Student: The target is a CENP-V/GFA domain-containing protein from Dothideomycetidae: MPGKGSCVCGQWTYEYDGEPGGVVVCHCIPCRKTAGSNGSFNMIIPQEKFKKLSGNDFLFERVGDSGKKVKYQNCATCATVMIANAEAMPGMLIVKGGTVDDPVEDAKHQPQMEIYRKNAPEWCTPWANAGQKEGGS

The starting binder is a nanobody: QWQLVESGGGLVQAGGSLRLSCTASGFTIDDFTMGWYRQTAGNEREWVAFILFDIFKFYADSVKGRFTISRDNAKNTVYLQMNSLKPEDTAVYYCAAEKDDGDESYDYWGQGTPVTVSS

The two are predicted to dock like this:
């Protein structure tokens, strides 16, 4: 059965085949702001395994220091950040982990790595069994 | 000064195998996302495989199941094992190293190693 997810209002929906290629908590400043959190839970999913099923996009694009772009697709109605497409990760989509609908499926997505750990406050303890990186690589 | 040097390319018959190597000097690959790209004449460079955060391996759909990326940080080297080669795999293969540590951003490329797969 494919994994499935949706935005807060339910209009933006998707599915993906198989398991995510990776599950990562990112503490970079843009991820903290888009998630409103000390860490954004991300599923890394190959583009060919992902299918948007419904909903209208609000598109936002930012450019990093290297000139590489990150393009966000949010629900146009409720603003939920659904996916990011980074030029630095070709062929992959960054799917926001909190958007998964089935709690049984969601429970499989324990983070395997934390990145940009240097941005996490001291009280934000490491996630269990996750690798730790100070920066993004 | 930094350098990435690819090796292991050449001429091979369809169905054959090659192992590409990319060795870094002037920096350590430990902190970099390492990947392989390829380019055919008249076309844009396309990604083939990369290792993200040391542990996640990703492959383009056209090579999945046939190619394997790996890295050996002790030898400062990344590899691409290419099996069951097809004429469509003919290209110049480039090694790339990318790092963004919040203060600096790096995007290093090798000069490329040609691979020709004959029918």

With residues numbered sequentially along each chain, where do the two meet?

Tutor: All structures and outcomes here come from computation, and none is an experimental measurement. The binder's CDR2 loop and nearby framework cover a largely hydrophobic target surface that includes Val24, Ile44, Pro90, Met92, Met113 and Ile115. Its acidic CDR3 loop reaches target Lys68, Tyr116, Lys118 and the tail ending in Gly136 and Ser137.

Student: Step 1 makes D31S and F53Q in the binder. Asp31 has a backbone hydrogen bond with target Ser137, and Phe53 rests against Val24, Met113, Ile115 and the tail. What happens?

Tutor: Predicted affinity decreases, and the binder cannot be placed reliably. Glutamine probably covers that hydrophobic patch poorly, though D31S may contribute.

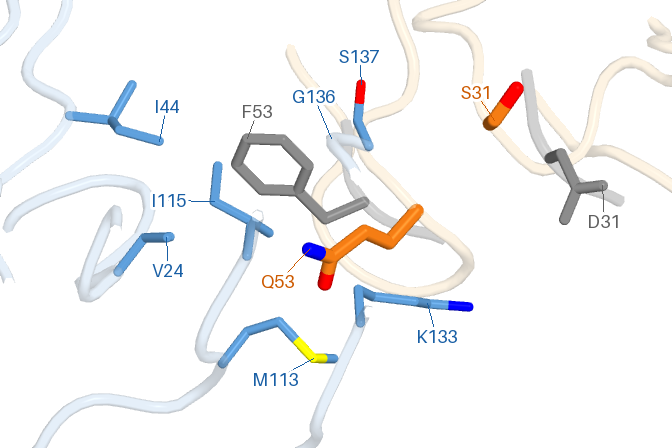
F53Q and D31S near target Val24, Met113 and Ser137, with old side chains gray, new ones orange and target residues blue. In every panel, a dashed line is a polar contact in that particular model; the discussion ignores those that don't recur across predictions.

Student: Step 2 tries F32M, I55D and D101N. Phe32 grazes target Ser137, Ile55 leans on Met113, and Asp101 has a backbone hydrogen bond with Lys118.

Tutor: Predicted binding is weaker, with no dependable geometry. A charge beside Met113 could be costly, as could removing one near Lys118.

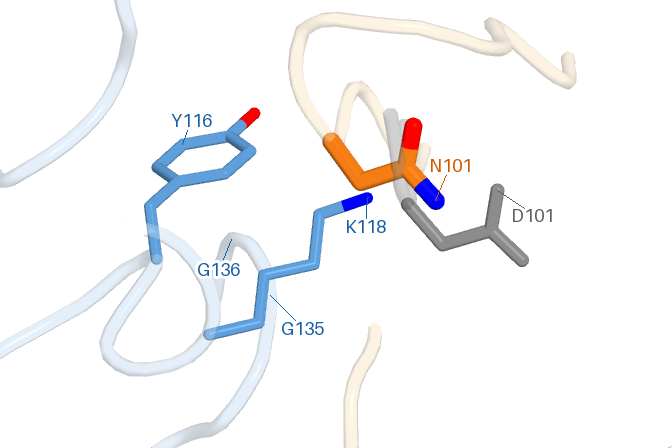
D101N near target Tyr116 and Lys118.

Student: What about step 3, L52D, F53V and F56Y? Leu52 touches target Met89, Phe53 covers its hydrophobic patch, and Phe56 meets target Gly22, Val24, Gln112 and Met113.

Tutor: The set is predicted to be harmful, and the new contacts are uncertain. Adding polar groups while removing a ring probably spoils the hydrophobic fit.

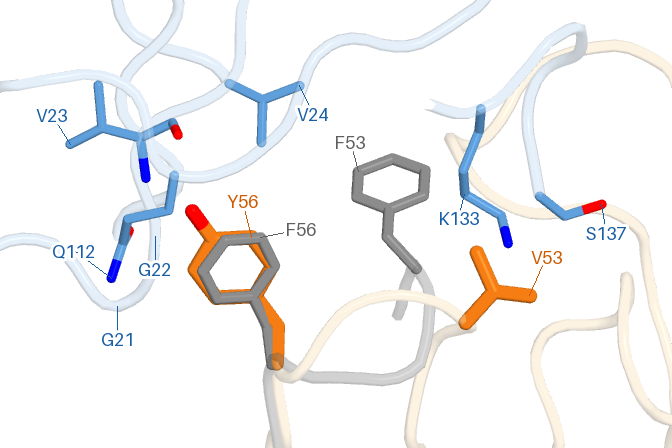
F56Y and F53V, laid onto the earlier design's pose, near target Gly22, Val24 and Gln112.

Student: Step 4 combines F56L, G102A and S105T. Phe56 lies over target Gly22 and Val24, Gly102 brushes Tyr116 and Lys118, and Ser105 touches Ser66.

Tutor: Predicted affinity drops, leaving no trustworthy arrangement. Leucine may lack the flat face this surface suits, but its effect isn't isolated.

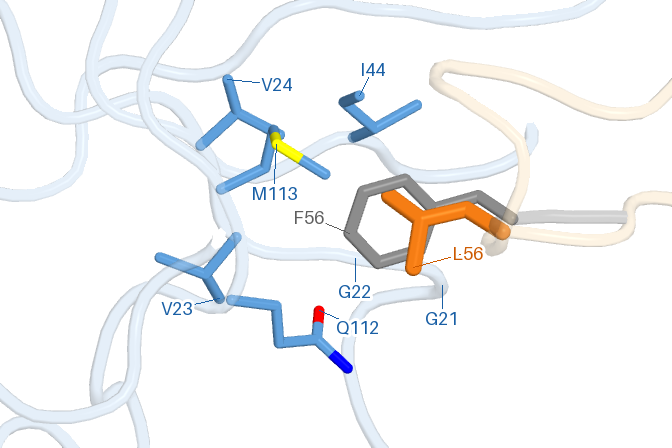
F56L near target Gly22, Val24 and Met113.

Student: Step 5 brings F53Y, at the patch around target Met113 and Ile115, and G102D, where glycine only skims target Lys118.

Tutor: Predicted affinity increases, making this the current lead. Tyr53 keeps most of the ring's contacts, while binder Asp102 and Asp101 both gain salt bridges to target Lys118. That charge pairing plausibly helps, although tyrosine may share the credit.

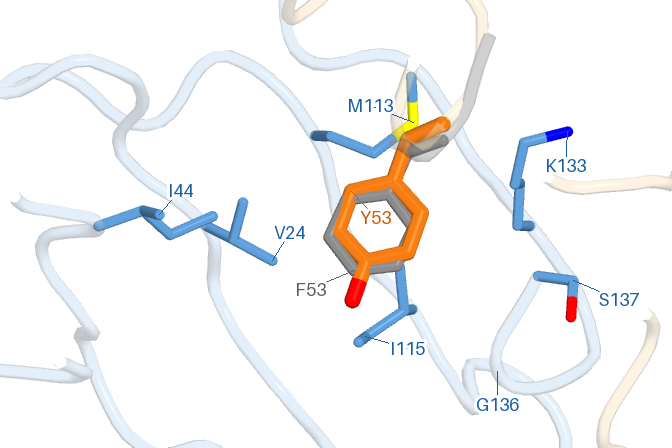
F53Y near target Val24, Met113 and Ile115.

Student: Step 6 applies D100T, D101P and D102N. Asp100 touches target Asp65 and hydrogen-bonds with Ser66 and Ser137, while the other two pair with Lys118.

Tutor: Predicted binding is much weaker than the current lead's, and placement is unreliable. Losing both partners of Lys118 probably hurts, and proline may distort the loop.

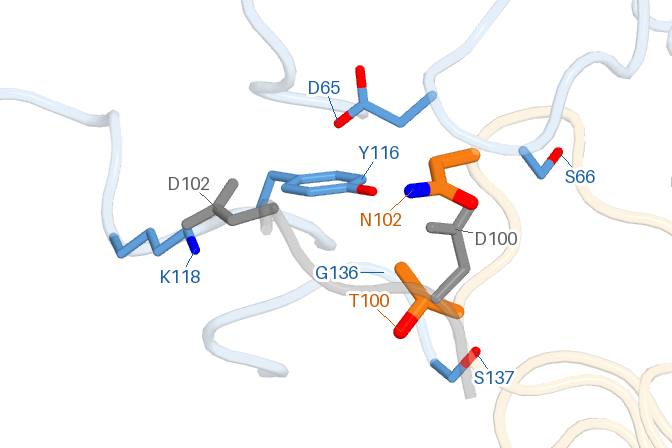
D100T and D102N near target Ser66, Tyr116 and Lys118.

Student: In step 7 come D31Y, F50V and K99H. Phe50 rests on target Pro90, while Asp31 and Lys99 now scarcely reach the target's tail.

Tutor: These are predicted to be helpful, and all carry forward. Tyr31 makes a backbone hydrogen bond with target Ser137, Val50 grazes Met92, and His99 stays peripheral. Binder Leu52 and Phe58 gain contacts with target Met92 and Pro46, and binder Asp100 hydrogen-bonds to Tyr116. The smaller valine may let its neighbors settle closer.

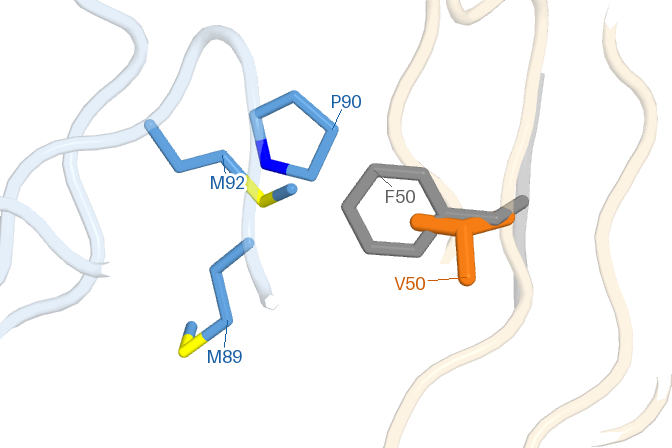
F50V near target Met89, Pro90 and Met92.

Student: Step 8 has D30H, T33S and F56Q. Asp30 and Thr33 lightly touch the target's tail, and Phe56 still covers target Gly22 and Val24.

Tutor: Predicted affinity falls sharply, with no credible pose to inspect. Trading a well-packed ring for a polar amide is the likeliest cause.

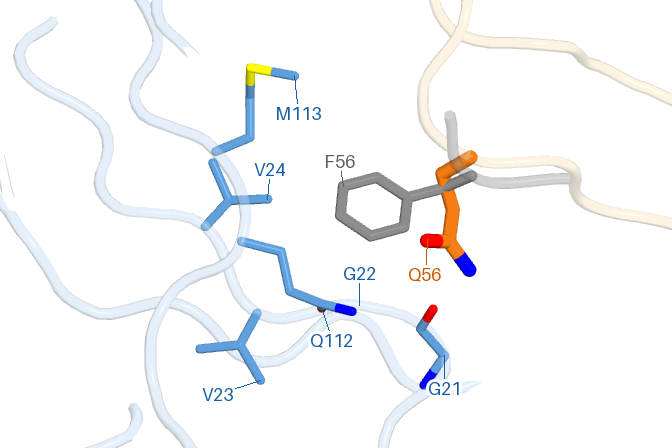
F56Q, laid onto the earlier design's pose, near target Gly22, Val24 and Met113.

Student: How does step 9 fare, with D54E, H99N and D100L? Asp54 pairs with target Lys133, His99 brushes Ser137, and Asp100 hydrogen-bonds with Tyr116 and the tail.

Tutor: Predicted binding is far weaker. Glu54 keeps the salt bridge and Asn99 remains marginal. Leu100 touches target Ala88 and makes backbone hydrogen bonds, but its side chain cannot hydrogen-bond to Tyr116. Binder Tyr31 and Asp102 also lose backbone bonds, suggesting a disturbed polar network.

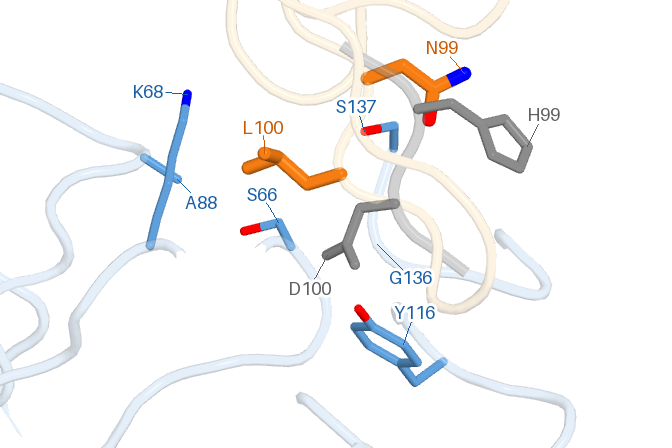
D100L and H99N near target Ala88, Tyr116 and Ser137.

Student: Step 10 swaps acids through E98D and D100E. Glu98 forms a salt bridge with target Lys68, and Asp100 bonds with Tyr116.

Tutor: The swap is predicted to be very harmful. Asp98 loses the bridge, and Glu100 bonds to target Ser66 instead of Tyr116 while still holding the tail. Charge is unchanged, so reach seems to matter.

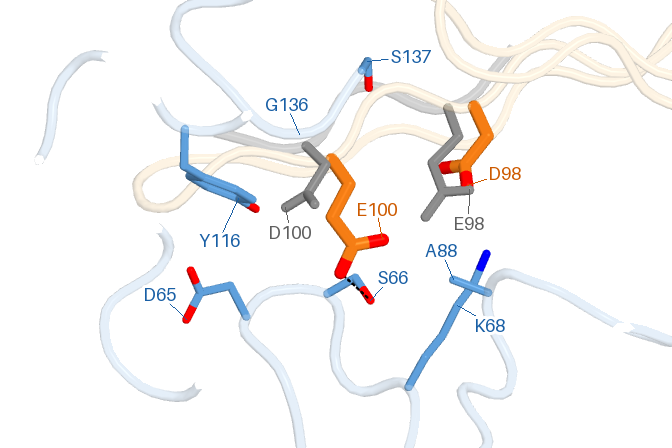
D100E and E98D near target Ser66, Lys68 and Tyr116.

Student: Step 11 pairs T33V with D102Y. Thr33 skims the target's tail, while Asp102 bridges to target Lys118 and has a backbone bond with Tyr116.

Tutor: Predicted affinity decreases greatly, and the binder's position is unresolved. Tyrosine cannot supply that salt bridge, which may explain part of the loss.

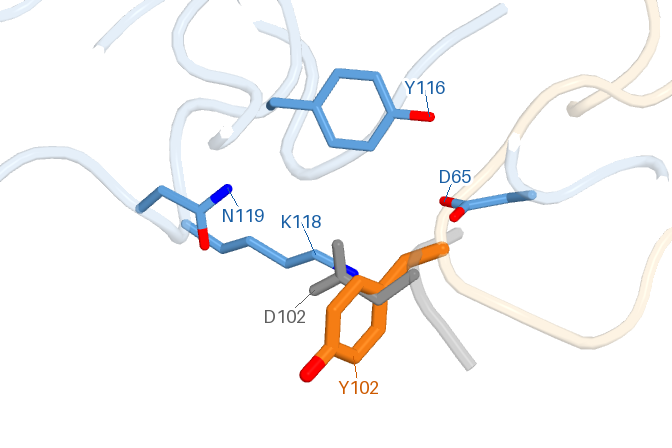
D102Y near target Tyr116 and Lys118.

Student: And step 12, V50L with D107L? Val50 just reaches target Met92, and Asp107 pairs with Lys68.

Tutor: Predicted binding weakens considerably. Leu50 makes only light contacts, and Leu107 has no lasting partner. Despite some new contacts elsewhere, those that binder Leu52, Phe58 and Asp100 gained in step 7 vanish. Both added bulk and lost charge could matter.

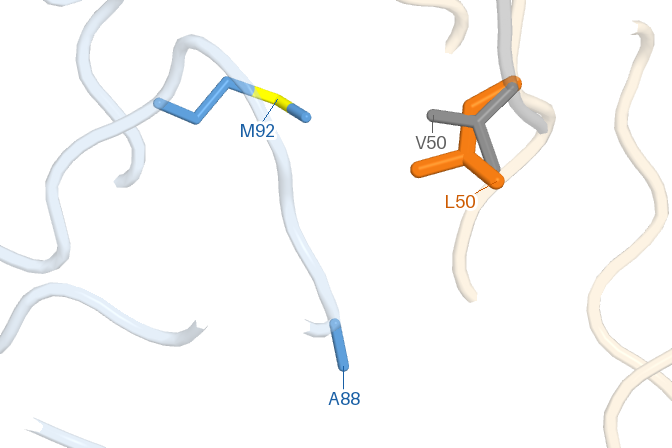
V50L near target Ala88 and Met92.

Student: Step 13 introduces F56I and D100I, replacing the ring against target Val24 and Met113 and the acid bonded to target Tyr116.

Tutor: Predicted affinity goes down. Ile56 touches target Gly22 and Ile44, giving up Val24, Gln112 and Met113. Ile100 holds the tail through backbone bonds but loses Tyr116, and binder Glu98 loses its bridge. Any of these losses might be responsible.

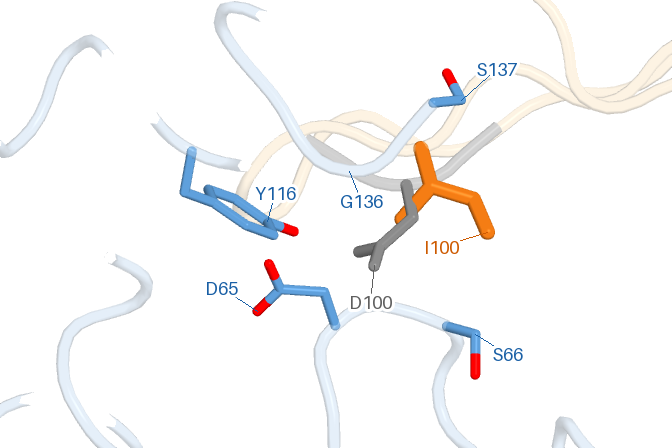
D100I near target Tyr116, Gly136 and Ser137.

Student: Step 14 uses Y53F and F56L. Both existing rings contact target Val24 and Met113.

Tutor: A large decrease in predicted affinity follows, without a reliable structure. Phe53 fitted this patch in the starting design, so suspicion falls more on Leu56.

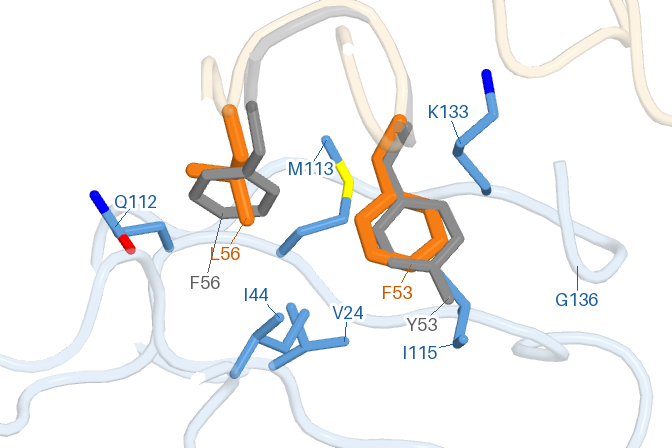
Y53F and F56L near target Val24, Met113 and Ile115.

Student: Step 15 tests I55L and D107E. Ile55 touches target Met113, and Asp107 bridges to Lys68.

Tutor: Predicted binding is weaker. Leu55 adds contact with target Gln112, but Glu107 hardly engages Lys68, and binder Asp100 and Asp102 lose their bonds with Tyr116. The longer acid may shift CDR3.

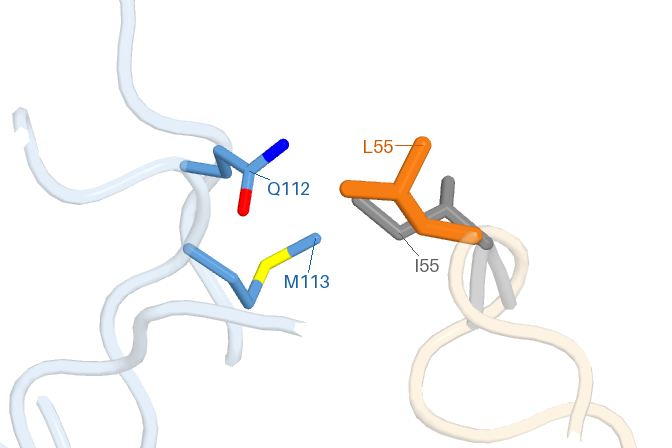
I55L near target Gln112 and Met113.

Student: Step 16 makes Y31D and I55R. Tyr31 has its backbone bond with target Ser137, and Ile55 sits against Met113.

Tutor: Predicted binding is stronger, so this becomes the current lead. Asp31 keeps that bond and adds a salt bridge to target Lys133, which also gains a backbone bond with binder Asp30. Arg55 lies along target Gln112 and Met113 and hydrogen-bonds to the Gln112 backbone. Its long stem probably preserves packing while its tip adds the bond, though neither edit is isolated.

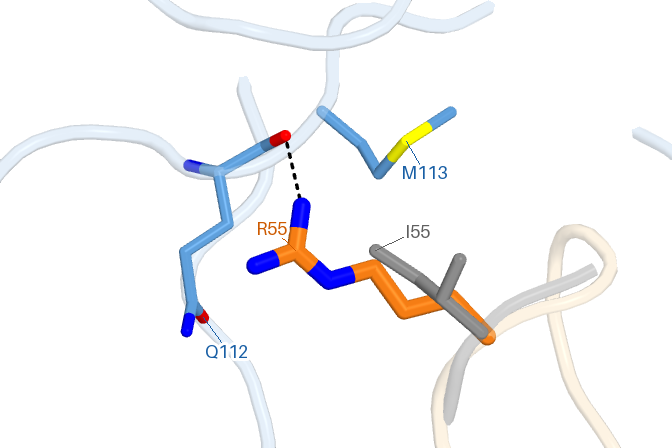
I55R near target Gln112 and Met113.

Student: Step 17 applies Y53D and F56L to the two rings over target Val24 and Met113.

Tutor: Together they are predicted to be very harmful, and no convincing placement emerges. Removing both rings and adding a charge probably undermines the hydrophobic contact.

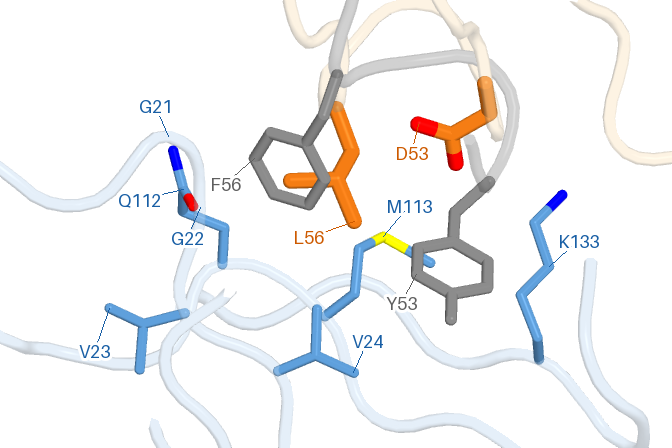
F56L and Y53D near target Gly22, Val24 and Met113.

Student: Which design is best overall?

Tutor: The one from step 16, carrying F50V, F53Y, I55R, K99H and G102D, with Asp31 restored: QWQLVESGGGLVQAGGSLRLSCTASGFTIDDFTMGWYRQTAGNEREWVAVILYDRFKFYADSVKGRFTISRDNAKNTVYLQMNSLKPEDTAVYYCAAEHDDDDESYDYWGQGTPVTVSS

Its predicted binding is much stronger than the starting design's, although confidence in the interface is only moderate.

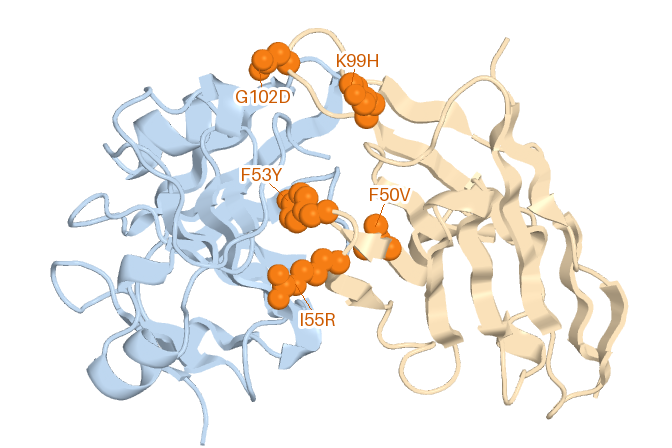
The final complex, with the target pale blue, the binder pale orange and side chains that differ from the start as orange spheres.

Student: So what does this target want from a binder?

Tutor: Because the edits come in groups, single-position lessons are inferences. The predictions favor aromatic rings on the hydrophobic surface: binder Tyr53 and Phe56 over target Val24 and Met113, supported by binder Trp47 and Phe58. Nearby, they favor a small hydrophobic residue at binder position 50, and Arg55 reaching the target's Gln112 backbone.

Around that core, they favor acids facing target lysines: binder Glu98 and Asp107 for Lys68, Asp101 and Asp102 for Lys118, and Asp31 for Lys133. Binder Asp100 links target Tyr116 and the tail. The predictions disfavor replacing binder Phe56 or Asp100, losing the ring at 53, putting aspartate at 52, 53 or 55, and neutralizing or resizing the CDR3 acids.